# Side-chain replacements in a nanobody against a Deinococcus RHS repeat protein

The surface that this nanobody covers on its target, an RHS repeat protein from Deinococcus, is made mostly of beta strands, with a few adjoining loop residues. It mixes nonpolar side chains with acidic and basic ones. Every structure here is computed, and every statement about binding is inferred from those models rather than measured.

Target sequence: MGGLRVCERGDTTYLLDRSGRVRSLTYARLVPDNRLWVRQSYDRAGRLTGLSVNWSGFAGRLLDVRGSFDARGRLVKETGFRARGVTTPLGSYLRAVPRGLTC

Starting binder sequence: EVKLVESGGGLVQPGGSLRLSCAASGRTVFFLWMGWYRQTPGKQRDLVAGIDFDGLTYYGDSVKGRFTISRDNTKNTVYLQMNSLKPEDTAVYYCAARALRLGETGTTRYWGQGTQVTVSS

Here is the predicted structure of the unmutated complex.
Amino acid sequence: MGGLRVCERGDTTYLLDRSGRVRSLTYARLVPDNRLWVRQSYDRAGRLTGLSVNWSGFAGRLLDVRGSFDARGRLVKETGFRARGVTTPLGSYLRAVPRGLTC
Amino acid sequence: EVKLVESGGGLVQPGGSLRLSCAASGRTVFFLWMGWYRQTPGKQRDLVAGIDFDGLTYYGDSVKGRFTISRDNTKNTVYLQMNSLKPEDTAVYYCAARALRLGETGTTRYWGQGTQVTVSS
């Protein structure tokens, strides 16, 4: 993946292409006994294509899932691991891409 | 404290192979990204390869197809398999990581001390 540059704002890391469009948005949180990592992926037209969520707690993995999105932005496929009783919708992890990122 | 320790460098003939390892350690820290840069005297460090927590990989154009990065999250260790080595690959190779410390909102970049790779007949 040549031509990508890294831009960090707060807890969020963006990978930008040469035109300044976001190709990847990654965020994470680390608190006692709880770790969350999320990556949103975009095509060169700026459309959301994928979401990866890794969430672990005291007792182990809670989520290790990947979602795929169609051209309308709808979640059309979800694969991976969900611990018993973890029903959080993948869409709840999505963050908006800020307009006019400055690095 | 976060520490990155490289190993596996050395002298090798052109066409040969080496495998670099970098073990990361730290209390209350989560390693989001790990990778390798290389540097020759008088030049800036160049990205060689990187891998994020979920396994997405990045390669510099000059090494794509010859080098493979992999990661063991249970050991916080990253590996660089270097095949078909060329004299142009001669450099000091630095392990690098971006990590999030408990209670912080921003990441910090960390560097290892470097390991020499020399490709010479």

Initially, the binder's CDR1 loop lies against target Ala28 and Trp37, CDR2 meets target Trp37 and Arg39, and CDR3 reaches target Glu8 and the stretch from Ala28 to Pro32. Residues are numbered sequentially along each chain, not by an antibody scheme. Each mutant is made from the running best, beginning with the starting binder.

1. Is changing binder Tyr59 to Arg and Leu100 to Lys good or bad for binding? Very bad, the prediction says. Leu100 rests against target Ala28, Arg29 and Leu30, while Tyr59 only grazes target Met1, and the mutant cannot be placed reliably. A positive lysine may suit that partly nonpolar, arginine-bearing patch poorly, but the two replacements are not tested separately.

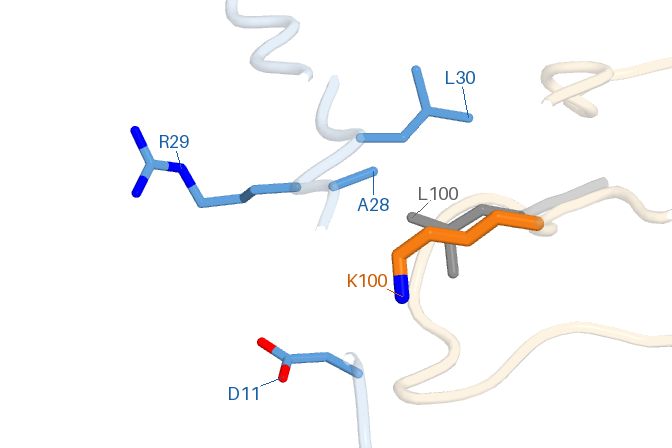
Binder Leu100 to Lys beside target Asp11, Ala28, Arg29 and Leu30, with the old side chain gray, the new one orange and target residues blue. Here and below, any dashes link polar atoms that lie close in one sampled model; the description keeps to bonds found in a majority of the models.

2. What does changing binder Tyr58 to Ile and Thr105 to Lys do to affinity? Nothing meaningful; predicted affinity holds steady. Isoleucine gives up the tyrosine's contact with target Met1 but still leans on Leu15, suggesting that a ring is optional here. Lysine, like threonine, merely brushes target Gly10 and Asp11. Neither replacement is kept.

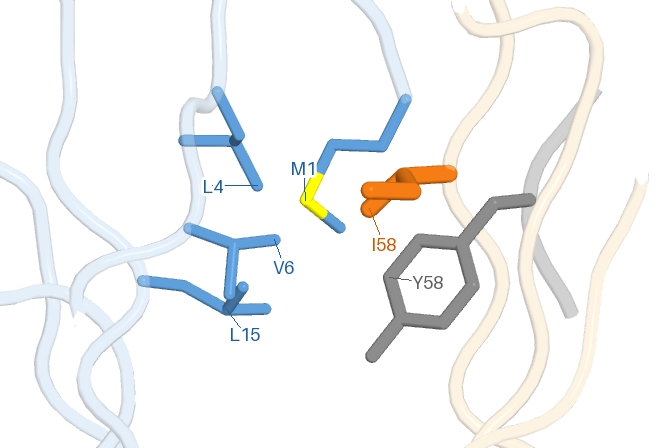
Binder Tyr58 to Ile, with target Met1, Leu4, Val6 and Leu15.

3. If binder Asp52 to Ala and Phe53 to Glu were made, would binding suffer? Yes, it is predicted to suffer badly. Asp52 touches target Trp37 and forms a salt bridge with Arg39, while Phe53 lies against target Trp37 and Asn54. The mutant has no trustworthy bound model. Losing the charge pair, the aromatic packing or both could be responsible.

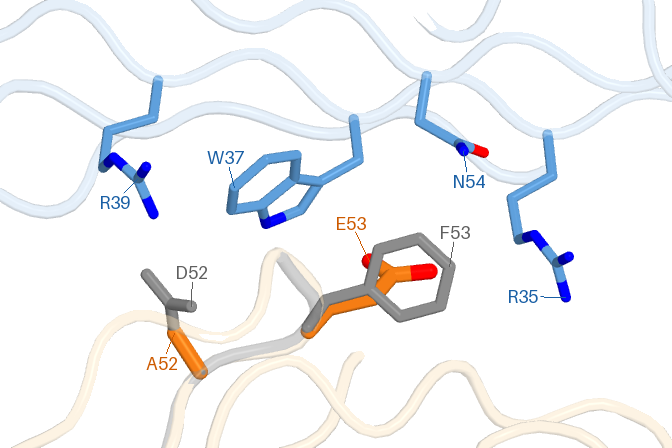
Binder Asp52 to Ala and Phe53 to Glu, laid onto the earlier pose beside target Trp37, Arg39 and Asn54.

4. Would binder Phe53 to Asp hurt the grip on the target? Yes, it would greatly weaken modelled binding. The ring that meets target Trp37 and Asn54 gives way to a short, charged side chain, and no convincing complex emerges. A carboxylate is probably a poor substitute for a broad nonpolar face against tryptophan.

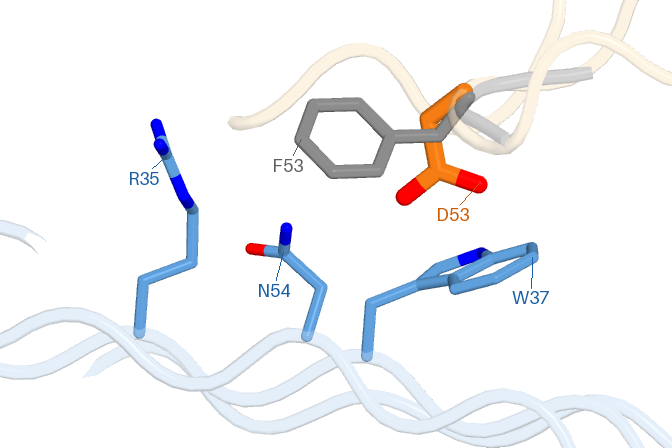
Binder Phe53 to Asp, laid onto the earlier pose near target Arg35, Trp37 and Asn54.

5. Is binder Leu102 to Tyr enhancing, neutral or detrimental for affinity? Detrimental, as computed. Leucine fits against target Leu30, Val31 and Pro32, whereas tyrosine holds only Val31 and Pro32. Binder Leu32 also parts from target Trp37. The larger, more rigid side chain may follow this stretch less closely.

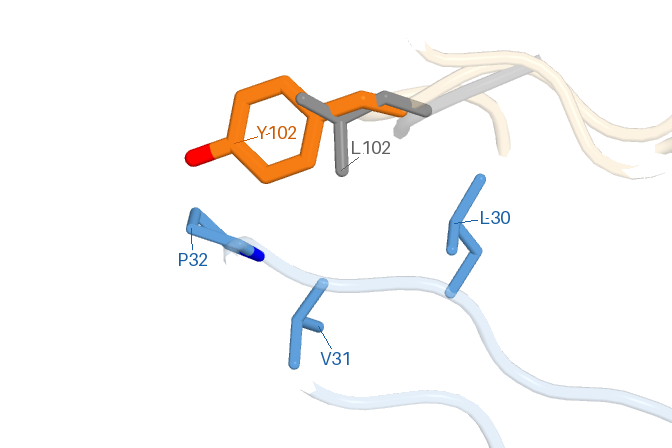
Binder Leu102 to Tyr, with target Leu30, Val31 and Pro32.

6. Good or bad for binding: binder Thr28 to Phe together with Asp54 to Tyr? Bad, by a wide predicted margin. Thr28 hardly reaches target Leu30, but Asp54 lies against target Trp37, forms salt bridges with Arg39 and Arg66, and hydrogen-bonds to Ser52. The mutant's placement is uncertain. Loss of that polar network seems the likelier cause, although this pair cannot establish it.

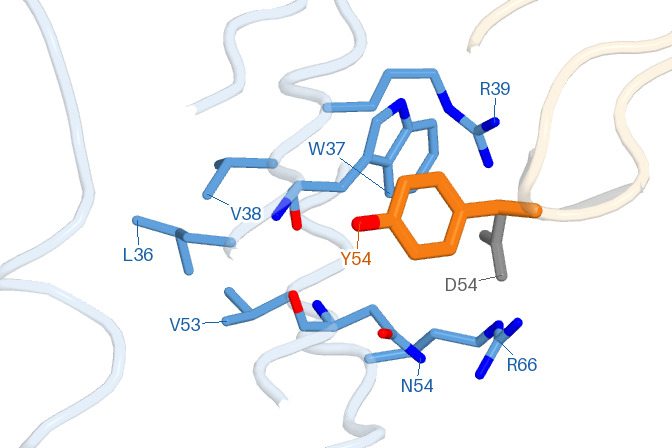
Binder Asp54 to Tyr, laid onto the earlier pose near target Trp37, Arg39, Asn54 and Arg66.

7. What does binder Leu56 to Ala do to affinity for the target? It raises predicted affinity substantially. Alanine touches target Arg39 just as leucine does, and binder Asp52 now packs against that arginine too. Trimming the side chain may relieve crowding and let CDR2 settle around it. This mutant becomes the running best.

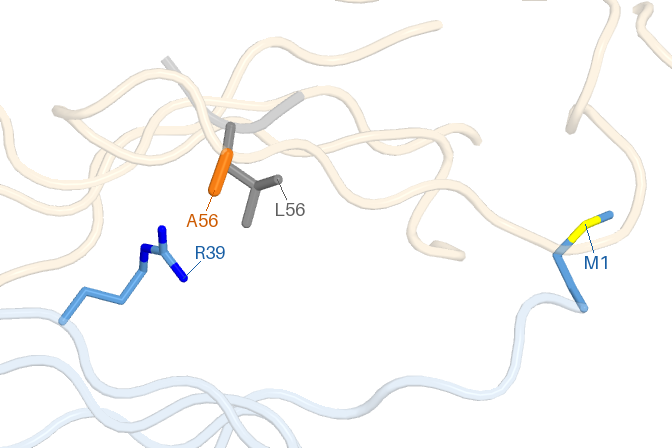
Binder Leu56 to Ala, with target Met1 and Arg39.

8. If binder Phe30 to Ile and Asp54 to Gly were made, would binding suffer? Yes, severely, according to the prediction. Phe30 covers target Ala28, Arg35 and Trp37, and Asp54 bonds with target Arg39, Ser52 and Arg66. With both the ring and the carboxylate gone, the model finds no dependable arrangement, and the blame cannot be divided between them.

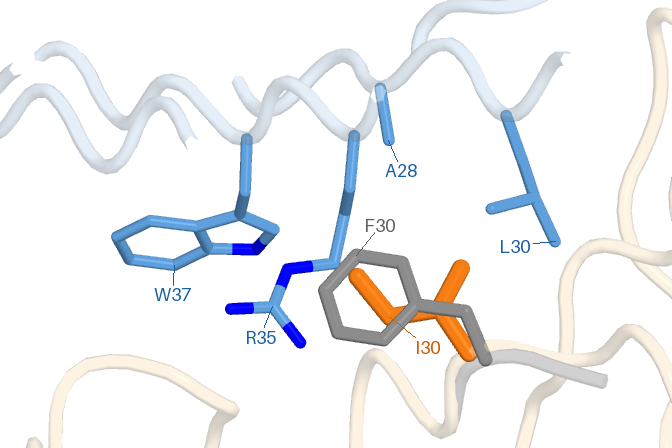
Binder Phe30 to Ile, with target Ala28, Leu30, Arg35 and Trp37.

9. Would binder Phe30 to Asp hurt the grip on the target? Yes, binding is expected to be far weaker. Aspartate touches target Leu30, Arg35 and Trp37 and even hydrogen-bonds to the tryptophan, but it leaves Ala28. CDR2 contacts shift as well: binder Asp52 and Asp54 lose target Trp37, while binder Phe53 and Asp54 gain packing against target Arg39. The new hydrogen bond apparently cannot make up for lost nonpolar cover.

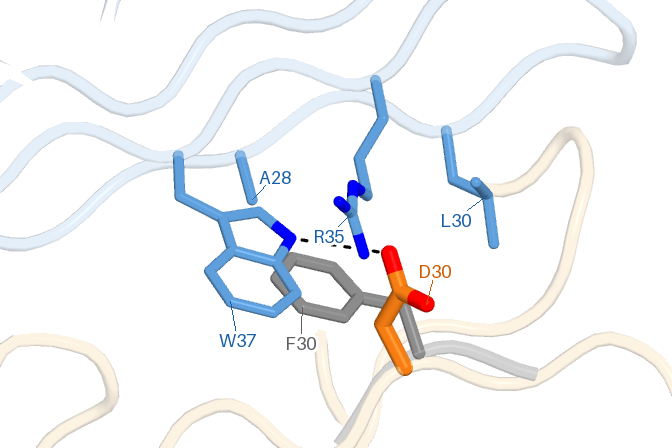
Binder Phe30 to Asp, with target Ala28, Leu30, Arg35 and Trp37.

10. Is binder Trp33 to Leu combined with Gly106 to Thr enhancing, neutral or detrimental? Enhancing for predicted affinity. Trp33 has no consistent target contact, while leucine just reaches target Val6 and Leu15. Residue 106 skims target Gly10 either way. Elsewhere, binder Asp54 gains packing against target Ser52, while binder Leu32 and Ala56 lose target Ala28 and Arg39, respectively. These contacts do not clearly explain the gain, and both replacements enter the running best.

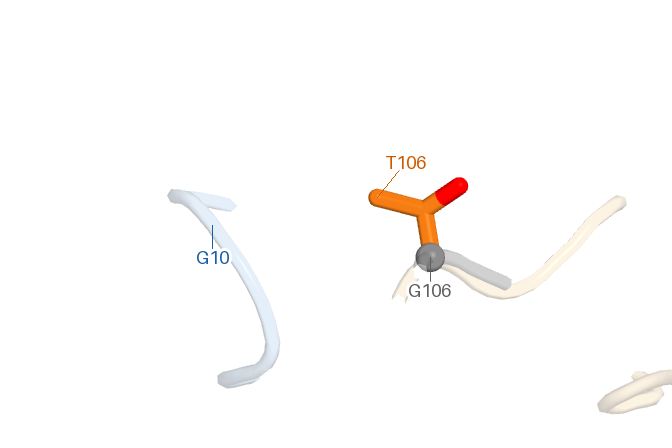
Binder Gly106 to Thr, with target Gly10.

11. Good or bad for binding: binder Tyr58 to Gly? Very bad, in the model. In the running best, tyrosine lies over target Leu4 and Leu15, whereas glycine makes only glancing contact with target Met1 and Gly2. Binder Leu100 also loses target Leu30. Since isoleucine is tolerated in the second mutant, this position seems to need nonpolar bulk that reaches target Leu15.

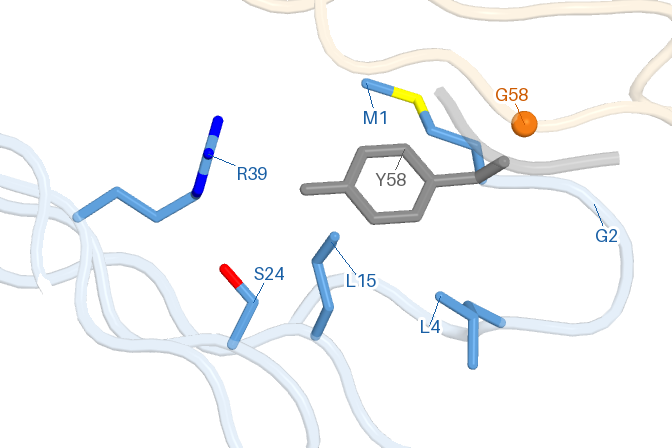
Binder Tyr58 to Gly, with target Met1, Gly2, Leu4 and Leu15.

12. What does binder Asp54 to Ile do to affinity? It lowers predicted affinity sharply. Aspartate pairs with target Arg39 and hydrogen-bonds to Ser52, neither of which an isoleucine side chain can do, and the mutant yields no reliable pose. This replacement isolates position 54 and agrees with the tyrosine and glycine mutants: a small acid appears to be what this basic patch needs.

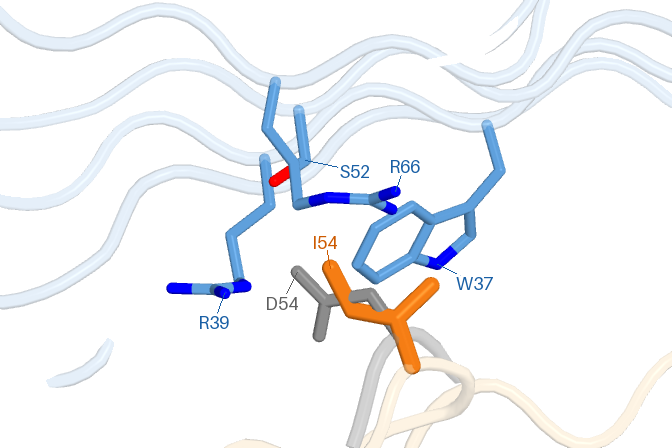
Binder Asp54 to Ile, with target Trp37, Arg39, Ser52 and Arg66.

13. If binder Arg101 to Trp and Thr105 to Tyr were made, would binding suffer? Yes, it is predicted to. Residue 101 only grazes target Leu30 in either form. Tyr105 trades the threonine's faint contact with target Gly10 and Asp11 for packing against Arg29. Among other shifts, binder Phe30 loses target Ala28, and binder Leu32 moves from target Trp37 to Ala28. Added bulk in CDR3 may disturb the fit elsewhere, though either replacement could be responsible.

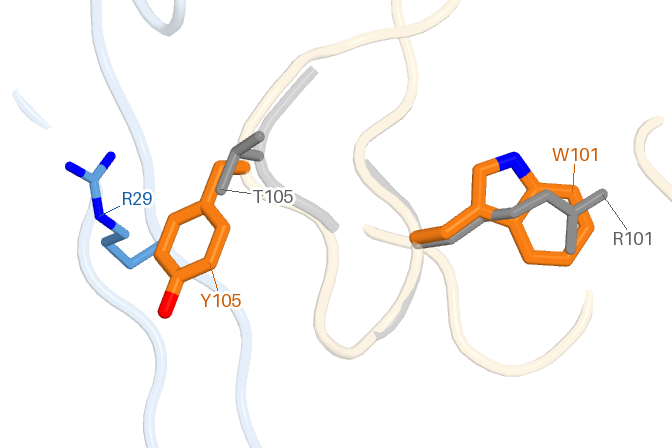
Binder Arg101 to Trp and Thr105 to Tyr, with target Arg29.

14. Would binder Leu102 to Asp hurt the grip on the target? Yes, it would weaken computed binding. Aspartate keeps target Leu30 and Pro32 but misses Val31, and binder Leu32 loses target Trp37. Like tyrosine at this position, it covers only part of the stretch that leucine spans, which may account for both results.

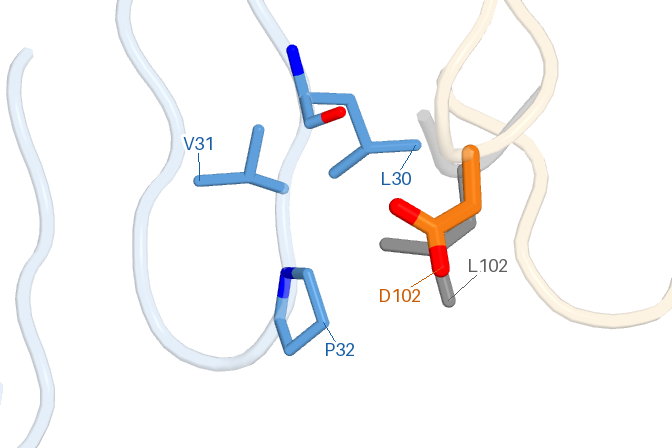
Binder Leu102 to Asp, with target Leu30, Val31 and Pro32.

15. Is binder Thr107 to Val enhancing, neutral or detrimental for affinity? The prediction is enhancing. Threonine hydrogen-bonds to target Glu8. Valine, similar in shape but with a methyl in place of the hydroxyl, instead nestles against target Glu8 and Asp11 and forms a backbone-to-backbone hydrogen bond with Gly10. Binder Leu33 also settles onto target Val6. Closer seating of CDR3 plausibly outweighs the lost side-chain bond, and Val107 joins the running best.

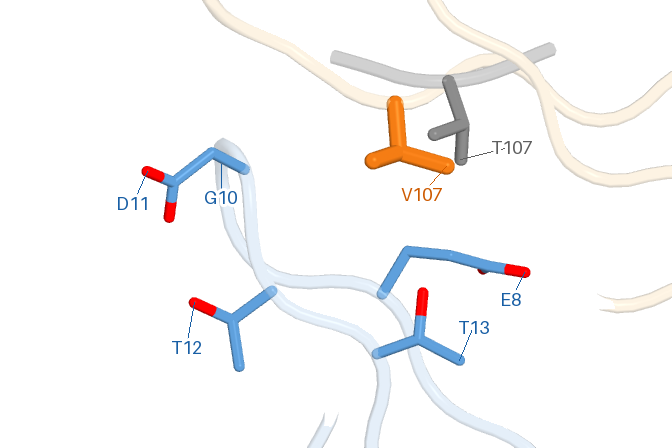
Binder Thr107 to Val, with target Glu8, Gly10, Asp11, Thr12 and Thr13.

16. Good or bad for binding: binder Arg98 to Glu? Bad, with a large predicted loss. Arginine lies along target Val6 and Glu8 and forms a salt bridge with the latter. After the charge reversal, the binder cannot be positioned with confidence, most likely because attraction to that glutamate becomes repulsion.

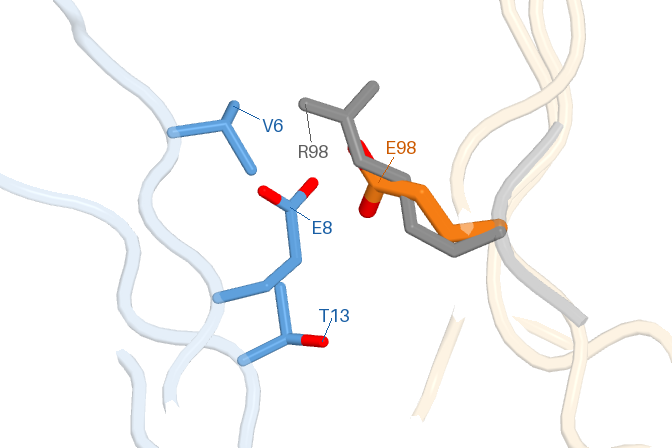
Binder Arg98 to Glu, laid onto the earlier pose beside target Val6, Glu8 and Thr13.

17. What does changing binder Leu102 to Glu and Thr105 to Ser do to affinity? Nothing meaningful; modelled affinity stays about level. Glutamate keeps the leucine's contacts with target Leu30, Val31 and Pro32, and serine preserves the backbone hydrogen bond to target Asp11. Glutamate is one methylene longer than aspartate, so reach and flexibility may matter more than charge at position 102. The running best is unchanged.

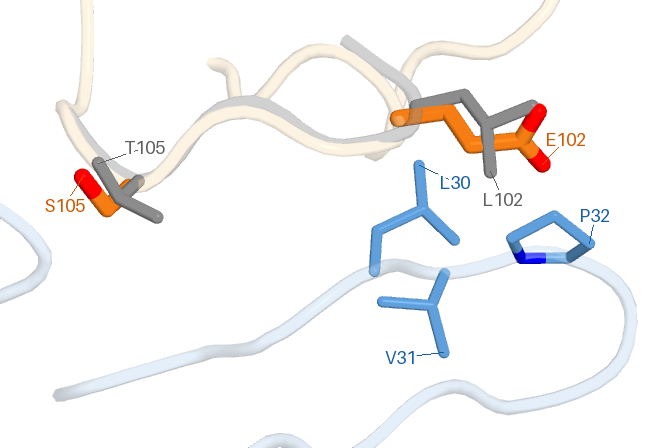
Binder Leu102 to Glu and Thr105 to Ser, with target Leu30, Val31 and Pro32.

18. If binder Phe30 to Met were made, would binding suffer? No, it is expected to hold steady. Methionine stays against target Arg35 and Trp37, although it gives up Ala28 and Leu30. Set beside the aspartate result, this suggests that sizeable nonpolar cover for the tryptophan matters more than aromaticity. The running best keeps Phe30.

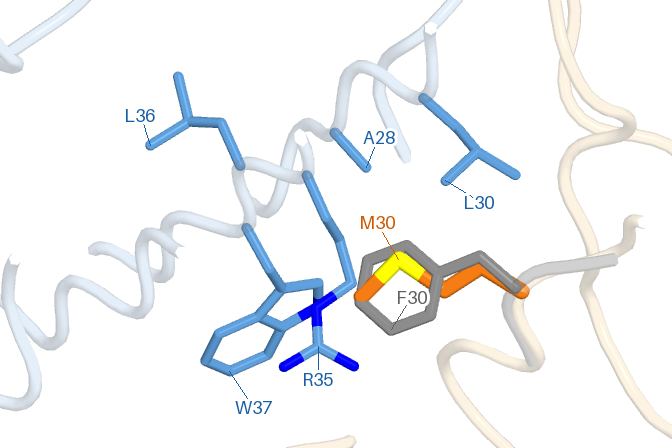
Binder Phe30 to Met, with target Ala28, Leu30, Arg35 and Trp37.

The best design overall carries Leu56 to Ala, Trp33 to Leu, Gly106 to Thr and Thr107 to Val. It is predicted to bind far better than the starting binder, and its interface is modelled with confidence.

Final binder sequence: EVKLVESGGGLVQPGGSLRLSCAASGRTVFFLLMGWYRQTPGKQRDLVAGIDFDGATYYGDSVKGRFTISRDNTKNTVYLQMNSLKPEDTAVYYCAARALRLGETTVTRYWGQGTQVTVSS

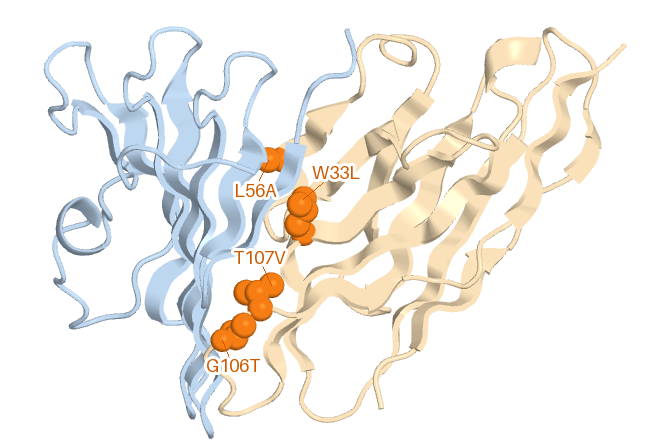
The whole final complex, with the target pale blue, the binder pale orange and the side chains that differ from the start as orange spheres.

Against this target, the predictions favor nonpolar cover for its Trp37, flanked by matched charges. That cover comes from a large hydrophobic side chain at binder position 30, either Phe or Met, and from binder Phe53. The charges come from binder Asp54, facing target Arg39, Ser52 and Arg66, and binder Arg98, facing target Glu8. Binder Asp52 and Leu100 also sit in the interface and seem worth keeping, though each is changed only as part of a pair.

Around this core, the models favor side chains sized to fit: a small Ala at binder position 56, Tyr or Ile at 58 to reach target Leu15, and Val at binder position 107 beside target Glu8 and Asp11. Binder position 102 does best when it spans target Leu30 to Pro32, as Leu and Glu do, and binder Leu33 and Thr106 are favored as a pair. Within the binder, the predictions argue against aspartate at 30 or 53, losing the acid at 54, reversing the charge at 98, glycine at 58, Tyr or Asp at 102, and large aromatics at 101 and 105 together.